Biochemist: The target is an ATP synthase F1 complex delta/epsilon subunit N-terminal domain-containing protein from unclassified Candidatus Bipolaricaulota.

Target sequence: MDVRLIAADREVFSGEAKALYARGVEGWFGILPGHAPAAFALEDAPLRVVTDSGERTFQVKAGVVHVRRDGVVILADEVSQGA

Starting nanobody, numbered sequentially along the chain: EVQLVESGGGLVQAGGSLRLSCAASGSISSVLIMRWYRQAPGKQRELVASIFSSGSIYYVDSVKGRFTISRDNAENTLYLQMNSLKPEDTAVYYCWDLQVNGRIRDYWGQGTQVTVSS

A model of the two together, with the target as the first chain:
Amino acid sequence: MDVRLIAADREVFSGEAKALYARGVEGWFGILPGHAPAAFALEDAPLRVVTDSGERTFQVKAGVVHVRRDGVVILADEVSQGA
Amino acid sequence: EVQLVESGGGLVQAGGSLRLSCAASGSISSVLIMRWYRQAPGKQRELVASIFSSGSIYYVDSVKGRFTISRDNAENTLYLQMNSLKPEDTAVYYCWDLQVNGRIRDYWGQGTQVTVSS
Repeated sequence: MDVRLIAADREVFSGEAKALYARGVEGWFGILPGHAPAAFALEDAPLRVVTDSGERTFQVKAGVVHVRRDGVVILADEVSQGA
Repeated sequence: EVQLVESGGGLVQAGGSLRLSCAASGSISSVLIMRWYRQAPGKQRELVASIFSSGSIYYVDSVKGRFTISRDNAENTLYLQMNSLKPEDTAVYYCWDLQVNGRIRDYWGQGTQVTVSS
């Protein structure tokens, strides 16, 4: 599935992913290819993007995930890597 | 179909002001982000300012304190107030937005020329 992680100042990640794992207001959740259209408000927590070449972890603040048939976009006020 | 149309560009003397507008038309859906980009001759297109649907705003350092981005949510219109213009601000200015309309789509305007003479 195509994933785009967009911060206020830059596009932080763009690529294909096998899975996306994040913490929403109701707990941890995952998005796999074929997930139904949805939107999720995120807590300030790690966002994991699993790709063929490995796993990337981003710290996200004030995030929202939008899932559609053609891809996933994650919006955040701030994004940092690691931790 | 969505169209973005920029306006308000032109020729202005250094120290002057311009206000750019970007109007969206067509079947407009949820707009998540709106941005201004600019491209000077022989240079790559660069981000100038962003505004999120949440109201969060970003400016590139070279325009902070001089440019103001704003949005009219009722009319889906994006503005860029450009004050204290410098010759280095000369570029084609592009509007961009990210919308959700059953699909996630980027839309670009055609650009408006801003020329600042010394």

Structural biologist: All the structures and binding effects here are computed predictions rather than measurements.

Biochemist: Does the nanobody's I104->L mutant gain or lose affinity relative to the starting design?

Structural biologist: It is predicted to lose a great deal. I104, in CDR3, rests against the target's R68, G71, V72 and V73, and its backbone hydrogen-bonds to D70. With leucine, the binder cannot be placed reliably. Both side chains are hydrophobic and equal in size, so shape probably matters here.

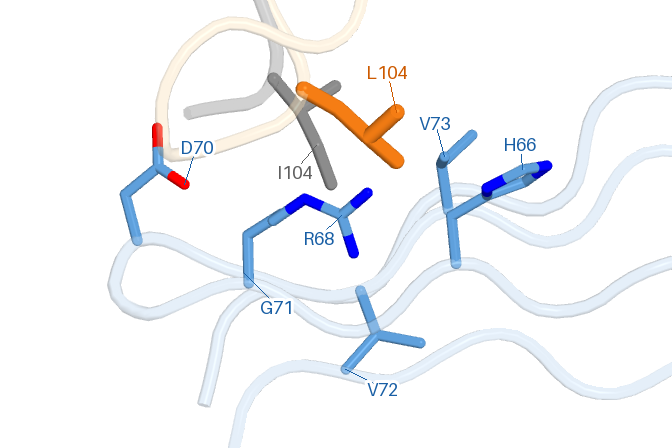
I104->L laid onto the earlier pose, with the old side chain gray, the new one orange, and target residues including R68, D70 and V73 blue. Dashes in these pictures mark polar contacts in a single prediction; the text counts only contacts that most of the models share.

Biochemist: Does binding rise after Y58->L?

Structural biologist: No, predicted binding falls sharply. The CDR2 tyrosine lies against A8 and D9 in a target loop, while the leucine mutant has no dependable binding mode. A broad, flat ring may cover that loop better than a branched chain.

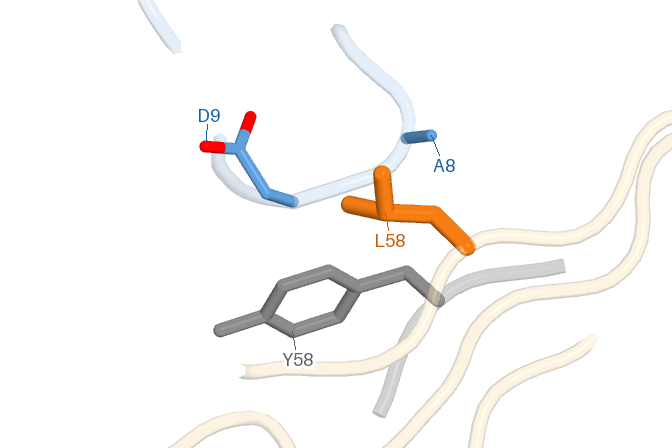
Y58->L beside target residues A8 and D9.

Biochemist: Were the binder to carry F52->Y, how would it fare?

Structural biologist: Likely far worse than the running best, which is still the starting design. F52, in CDR2, touches the target's A7, A8 and A76. Tyrosine leaves the modelled complex uncertain, perhaps because its hydroxyl adds length and polarity among those small, nonpolar residues.

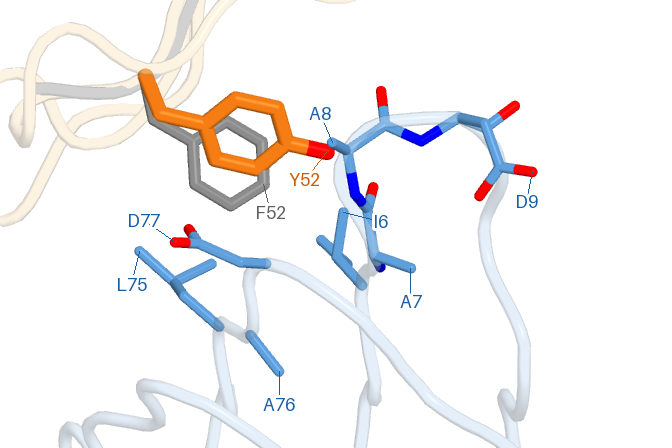
F52->Y laid onto the earlier pose, near target residues including A7, A8, L75 and A76.

Biochemist: Suppose I104->S were present. Would this be a poorer binder?

Structural biologist: Yes, a poorer one in the prediction, with no trustworthy placement. Serine is small and polar, so it presumably cannot replace isoleucine's hydrophobic contact with the target strand from G71 to V73.

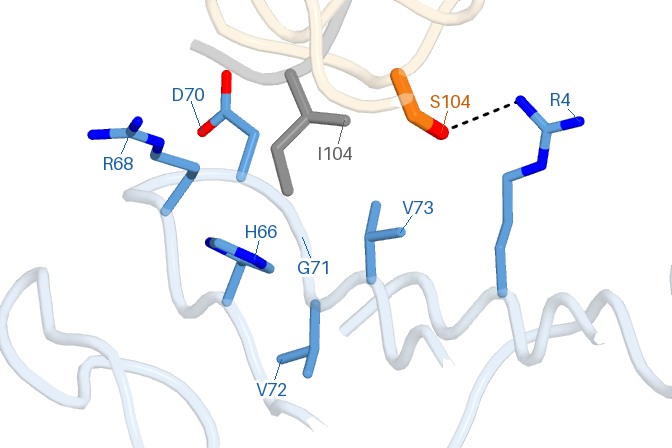
I104->S with target residues including R68, D70, G71, V72 and V73.

Biochemist: How should Y58->I rank against the running best?

Structural biologist: Far below it in predicted binding. As with leucine, the fit against the target's A8 and D9 gives way to an uncertain arrangement. Hydrophobicity alone seems a poor substitute for tyrosine.

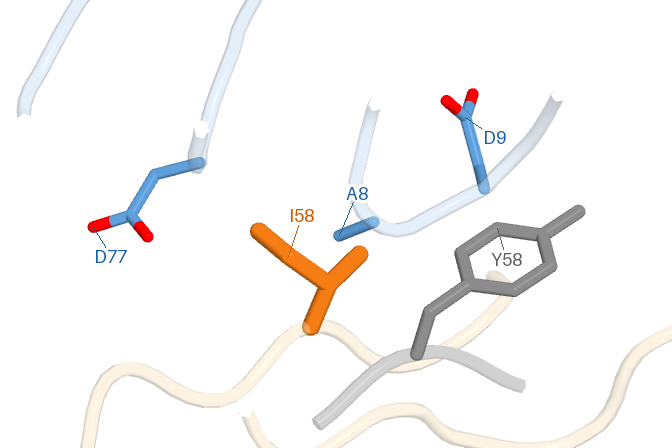
Y58->I with target residues A8, D9 and D77.

Biochemist: Does L32->I + D106->H gain or lose affinity?

Structural biologist: It loses heavily in the computation. L32, in CDR1, leans on the target's H66 and L75, and D106, in CDR3, forms a salt bridge with the target's R4. The mutant has no reliable fit. Isoleucine shifts the branch point and histidine removes the negative charge, but either mutation, or both, could be responsible.

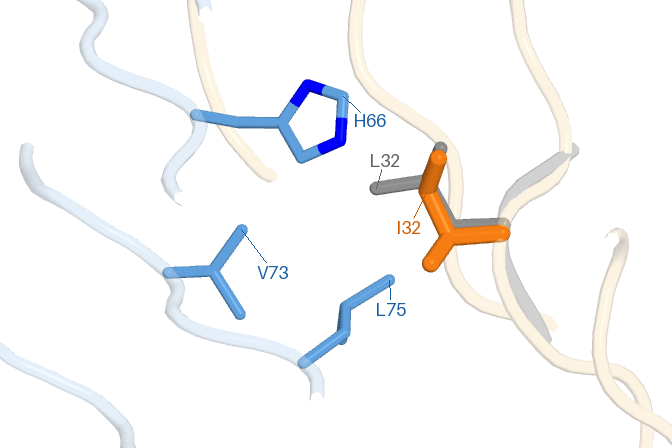
L32->I laid onto the earlier pose, near target residues H66, V73 and L75.

Biochemist: Does binding rise with I104->Y?

Structural biologist: No, it is expected to fall steeply. Isoleucine's seat between the target's R68 and V73 is replaced by no well-defined arrangement. Burying a hydroxyl there could be costly, though this mutant cannot separate the hydroxyl's effect from the ring's.

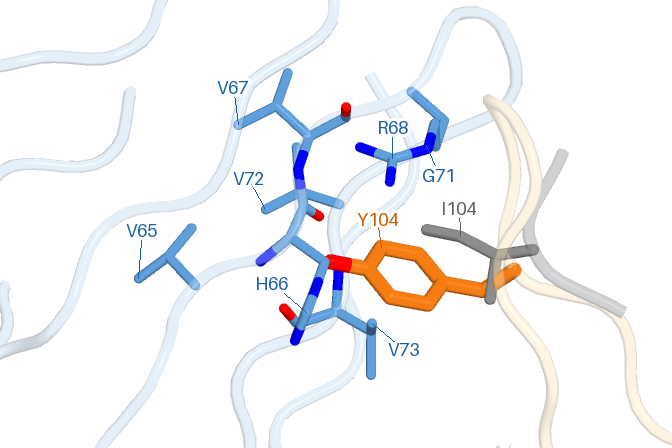
I104->Y laid onto the earlier pose, near target residues including H66, R68 and V73.

Biochemist: How would a binder carrying G102->D fare?

Structural biologist: Likely better than the running best. G102, in CDR3, only grazes the target's R68, whereas aspartate forms a salt bridge with R69. The binder's V100 loses its contact with R68, but the new charge pairing may outweigh that. This mutant becomes the running best.

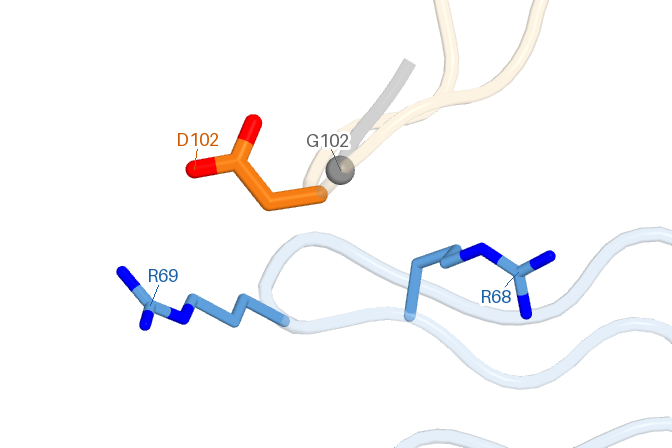
G102->D beside target residues R68 and R69.

Biochemist: Suppose we add S56->N. Is the binder poorer?

Structural biologist: No, it is predicted to be about as good as before. Serine at this CDR2 position hydrogen-bonds to the target's D77, and so does asparagine. One donor apparently stands in for another, and the running best keeps S56.

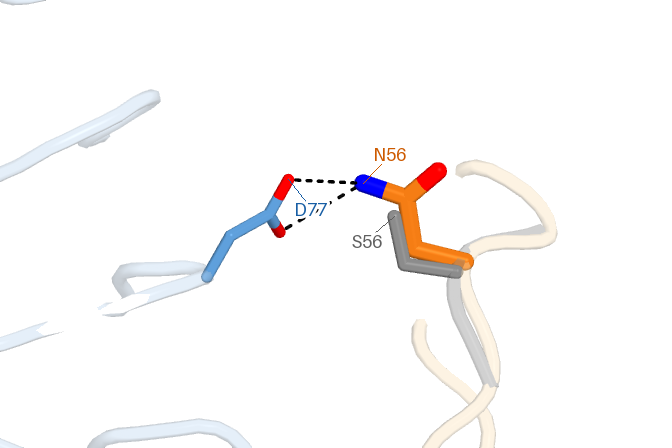
S56->N beside target residue D77.

Biochemist: Where should D102->E rank?

Structural biologist: Level with the running best in predicted binding. The longer glutamate gives up the salt bridge and only brushes the target's R68, R69 and D70. Since that costs nothing evident, a negative charge near the arginines may matter more than a particular pairing. D102 stays.

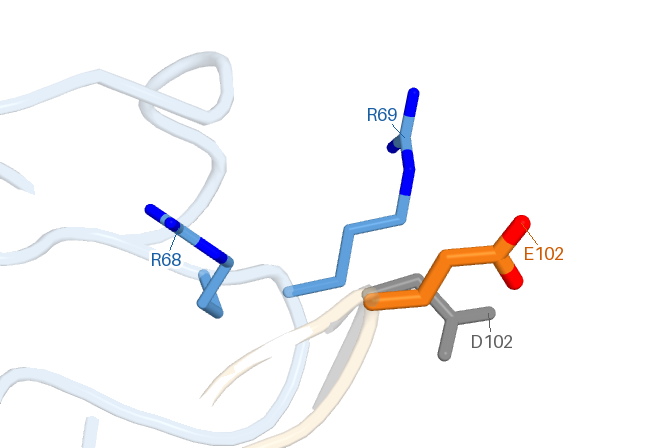
D102->E beside target residues R68 and R69.

Biochemist: Does L32->F gain or lose affinity?

Structural biologist: Neither, as modelled. Phenylalanine meets the target's H66 and L75 just as leucine does, and the binder's V100 picks up contact with H66 and R68. There seems to be room for a nonpolar ring, but the added contacts bring no clear benefit, so L32 remains.

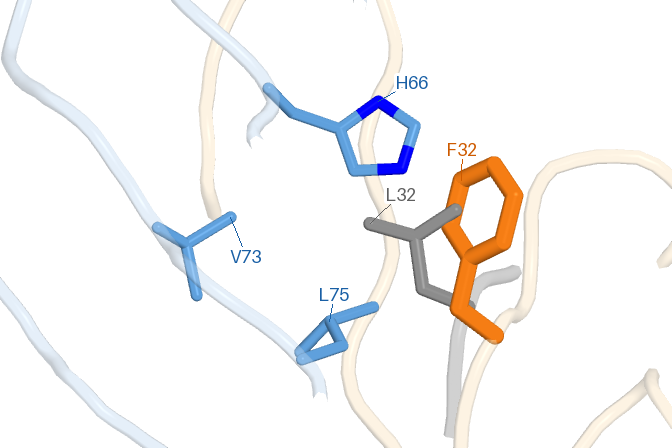
L32->F with target residues H66, V73 and L75.

Biochemist: Does binding rise after Y58->D?

Structural biologist: No, predicted binding falls. Aspartate still touches the target's A8 and D9, but it puts a negative charge close to D9's own. Repulsion and the loss of the ring's broad surface could both contribute.

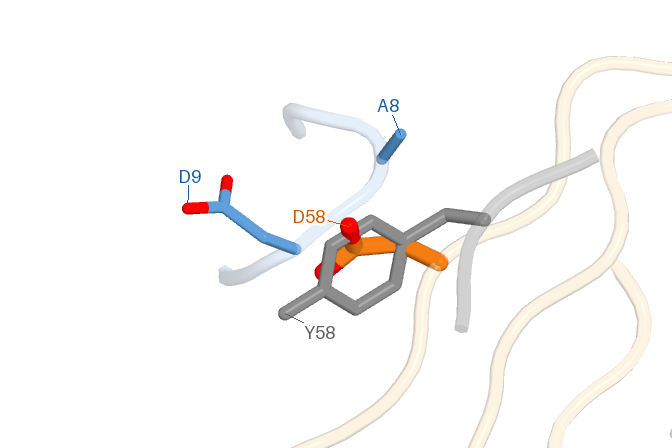
Y58->D beside target residues A8 and D9.

Biochemist: How would the binder fare with S50->A + I104->V?

Structural biologist: Likely much worse than the running best, and its position on the target becomes unclear. S50, in CDR2, hydrogen-bonds to the backbone of the target's A8, which alanine's side chain cannot do. Valine offers less surface than isoleucine to the strand around V73. Their separate costs are unknown.

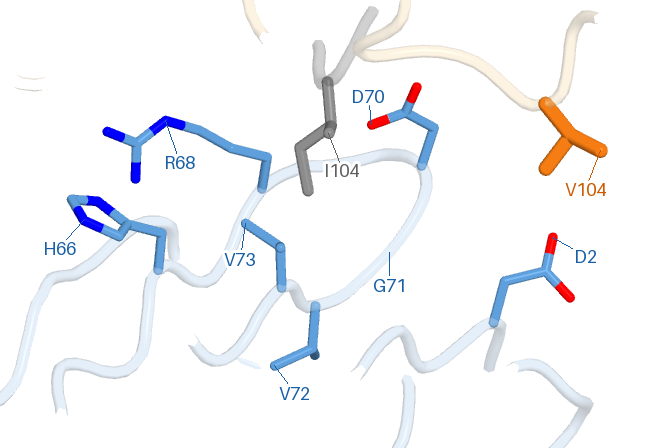
I104->V laid onto the earlier pose, near target residues including R68, G71 and V73.

Biochemist: Would S56->T make it a poorer binder?

Structural biologist: No, a better one by prediction. Threonine keeps the hydrogen bond to the target's D77 and also nestles against that residue. Its extra methyl group plausibly supplies close contact that serine and asparagine lack. T56 joins D102 in the running best.

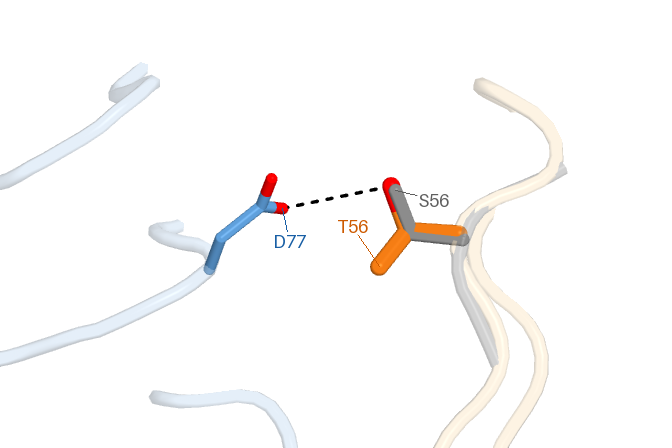
S56->T beside target residue D77.

Biochemist: How should S50->Q rank?

Structural biologist: Far below the running best in computed binding, with no convincing placement. Glutamine can donate hydrogen bonds, but it is probably too long for the gap that serine spans to the backbone of the target's A8.

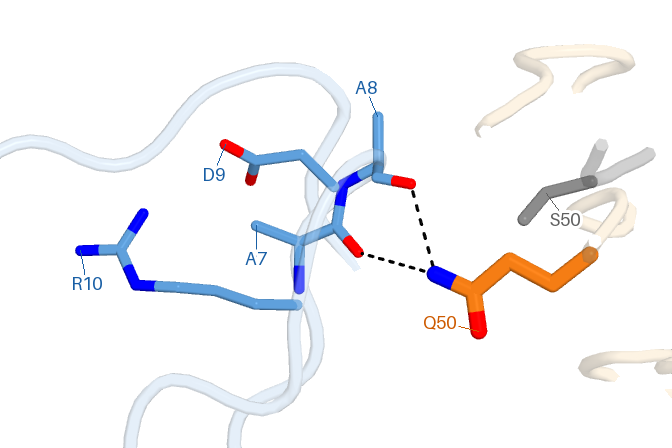
S50->Q with target residues A7, A8, D9 and R10.

Biochemist: Does N101->G + I104->F gain or lose affinity?

Structural biologist: It gains predicted affinity, and both mutations carry forward. Position 101, in CDR3, hydrogen-bonds to the target's R68 through its backbone, so glycine preserves that link. F104 keeps isoleucine's contacts, including the backbone bond to D70, and also reaches the target's H66. The ring may cover this patch more fully, and glycine may help the loop accommodate it, but neither mutation can be credited alone.

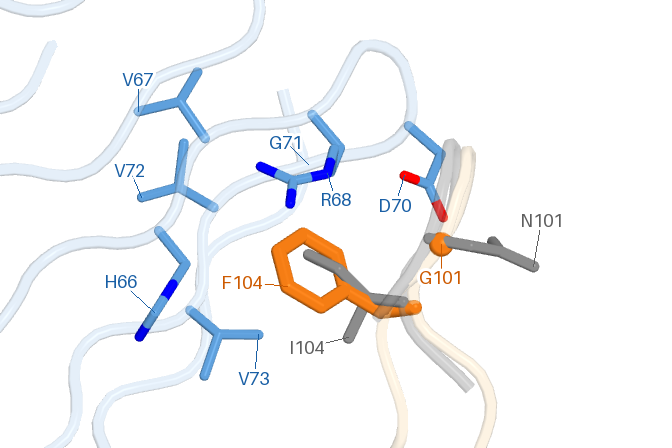
N101->G + I104->F with target residues including H66, R68, D70 and V73.

Biochemist: Does binding rise after L32->Y?

Structural biologist: No, it drops sharply in the prediction. Tyrosine touches the target's H66 and L75 as leucine does, so the contacts do not explain the loss. Phenylalanine is tolerated, which casts suspicion on the hydroxyl, although that comparison comes from a binder without the latest mutations.

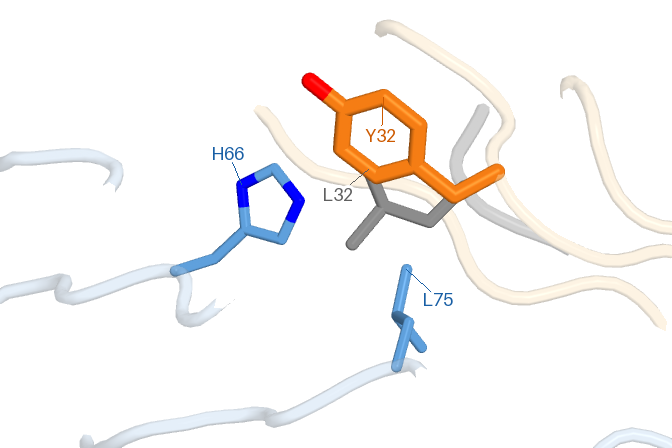
L32->Y beside target residues H66 and L75.

Biochemist: And were it to carry F52->L, how would it fare?

Structural biologist: Likely better than the running best, so leucine is kept. By this stage F52 touches the target's A7, A8, L75 and A76. Leucine retains only A8, and the binder's I33 loses touch with the target's I6. Those contacts do not account for a gain. Given the tyrosine result, a smaller side chain may simply sit more comfortably here.

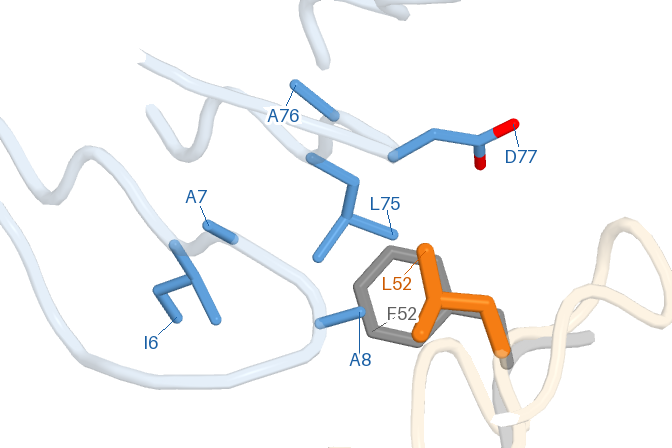
F52->L with target residues including I6, A7, A8, L75 and A76.

Biochemist: Which design is best overall?

Structural biologist: The one carrying F52->L + S56->T + N101->G + G102->D + I104->F. It is predicted to bind far better than the start, with a confidently modelled interface.

Final sequence: EVQLVESGGGLVQAGGSLRLSCAASGSISSVLIMRWYRQAPGKQRELVASILSSGTIYYVDSVKGRFTISRDNAENTLYLQMNSLKPEDTAVYYCWDLQVGDRFRDYWGQGTQVTVSS

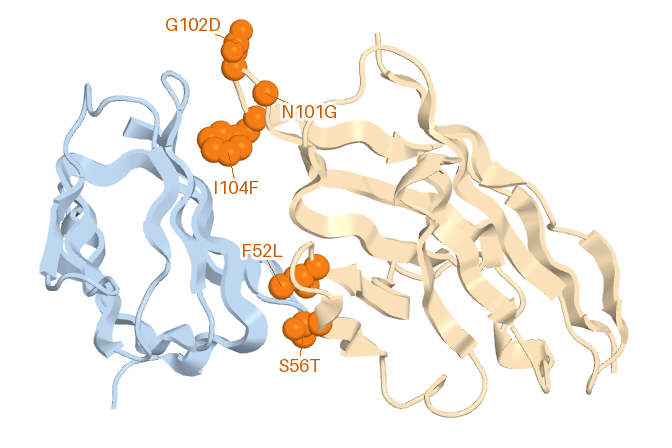
The whole final complex, with the target pale blue, the binder pale orange and side chains that differ from the start as orange spheres.

Biochemist: What does this target want from a binder?

Structural biologist: The predictions favor a close fit in two regions. Around the target's A7 to D9, the binder's R35 and S50 hydrogen-bond to backbone, while L47, L52 and Y58 provide packing. The preferred side chains are a short donor at 50, a modest hydrophobe at 52 and tyrosine at 58. Nearby, threonine at 56 both bonds to and touches the target's D77.

Along the target's H66 to L75, the predictions favor nonpolar side chains of suitable shape. Position 104 takes isoleucine or, better, phenylalanine paired with G101, and both positions make backbone hydrogen bonds. Leucine or phenylalanine suits 32, with the binder's I33, L98, V100 and R103 adding contact. D106 pairs with the target's R4. An acidic residue at 102 is also favored, though its salt bridge to R69 is not evident in the final complex.

The predictions argue against tyrosine at 32, 52 or 104, leucine or serine at 104, glutamine at 50, and an aliphatic or acidic residue at 58. Even conservative swaps can be costly in these models, and more contact does not always mean better predicted binding.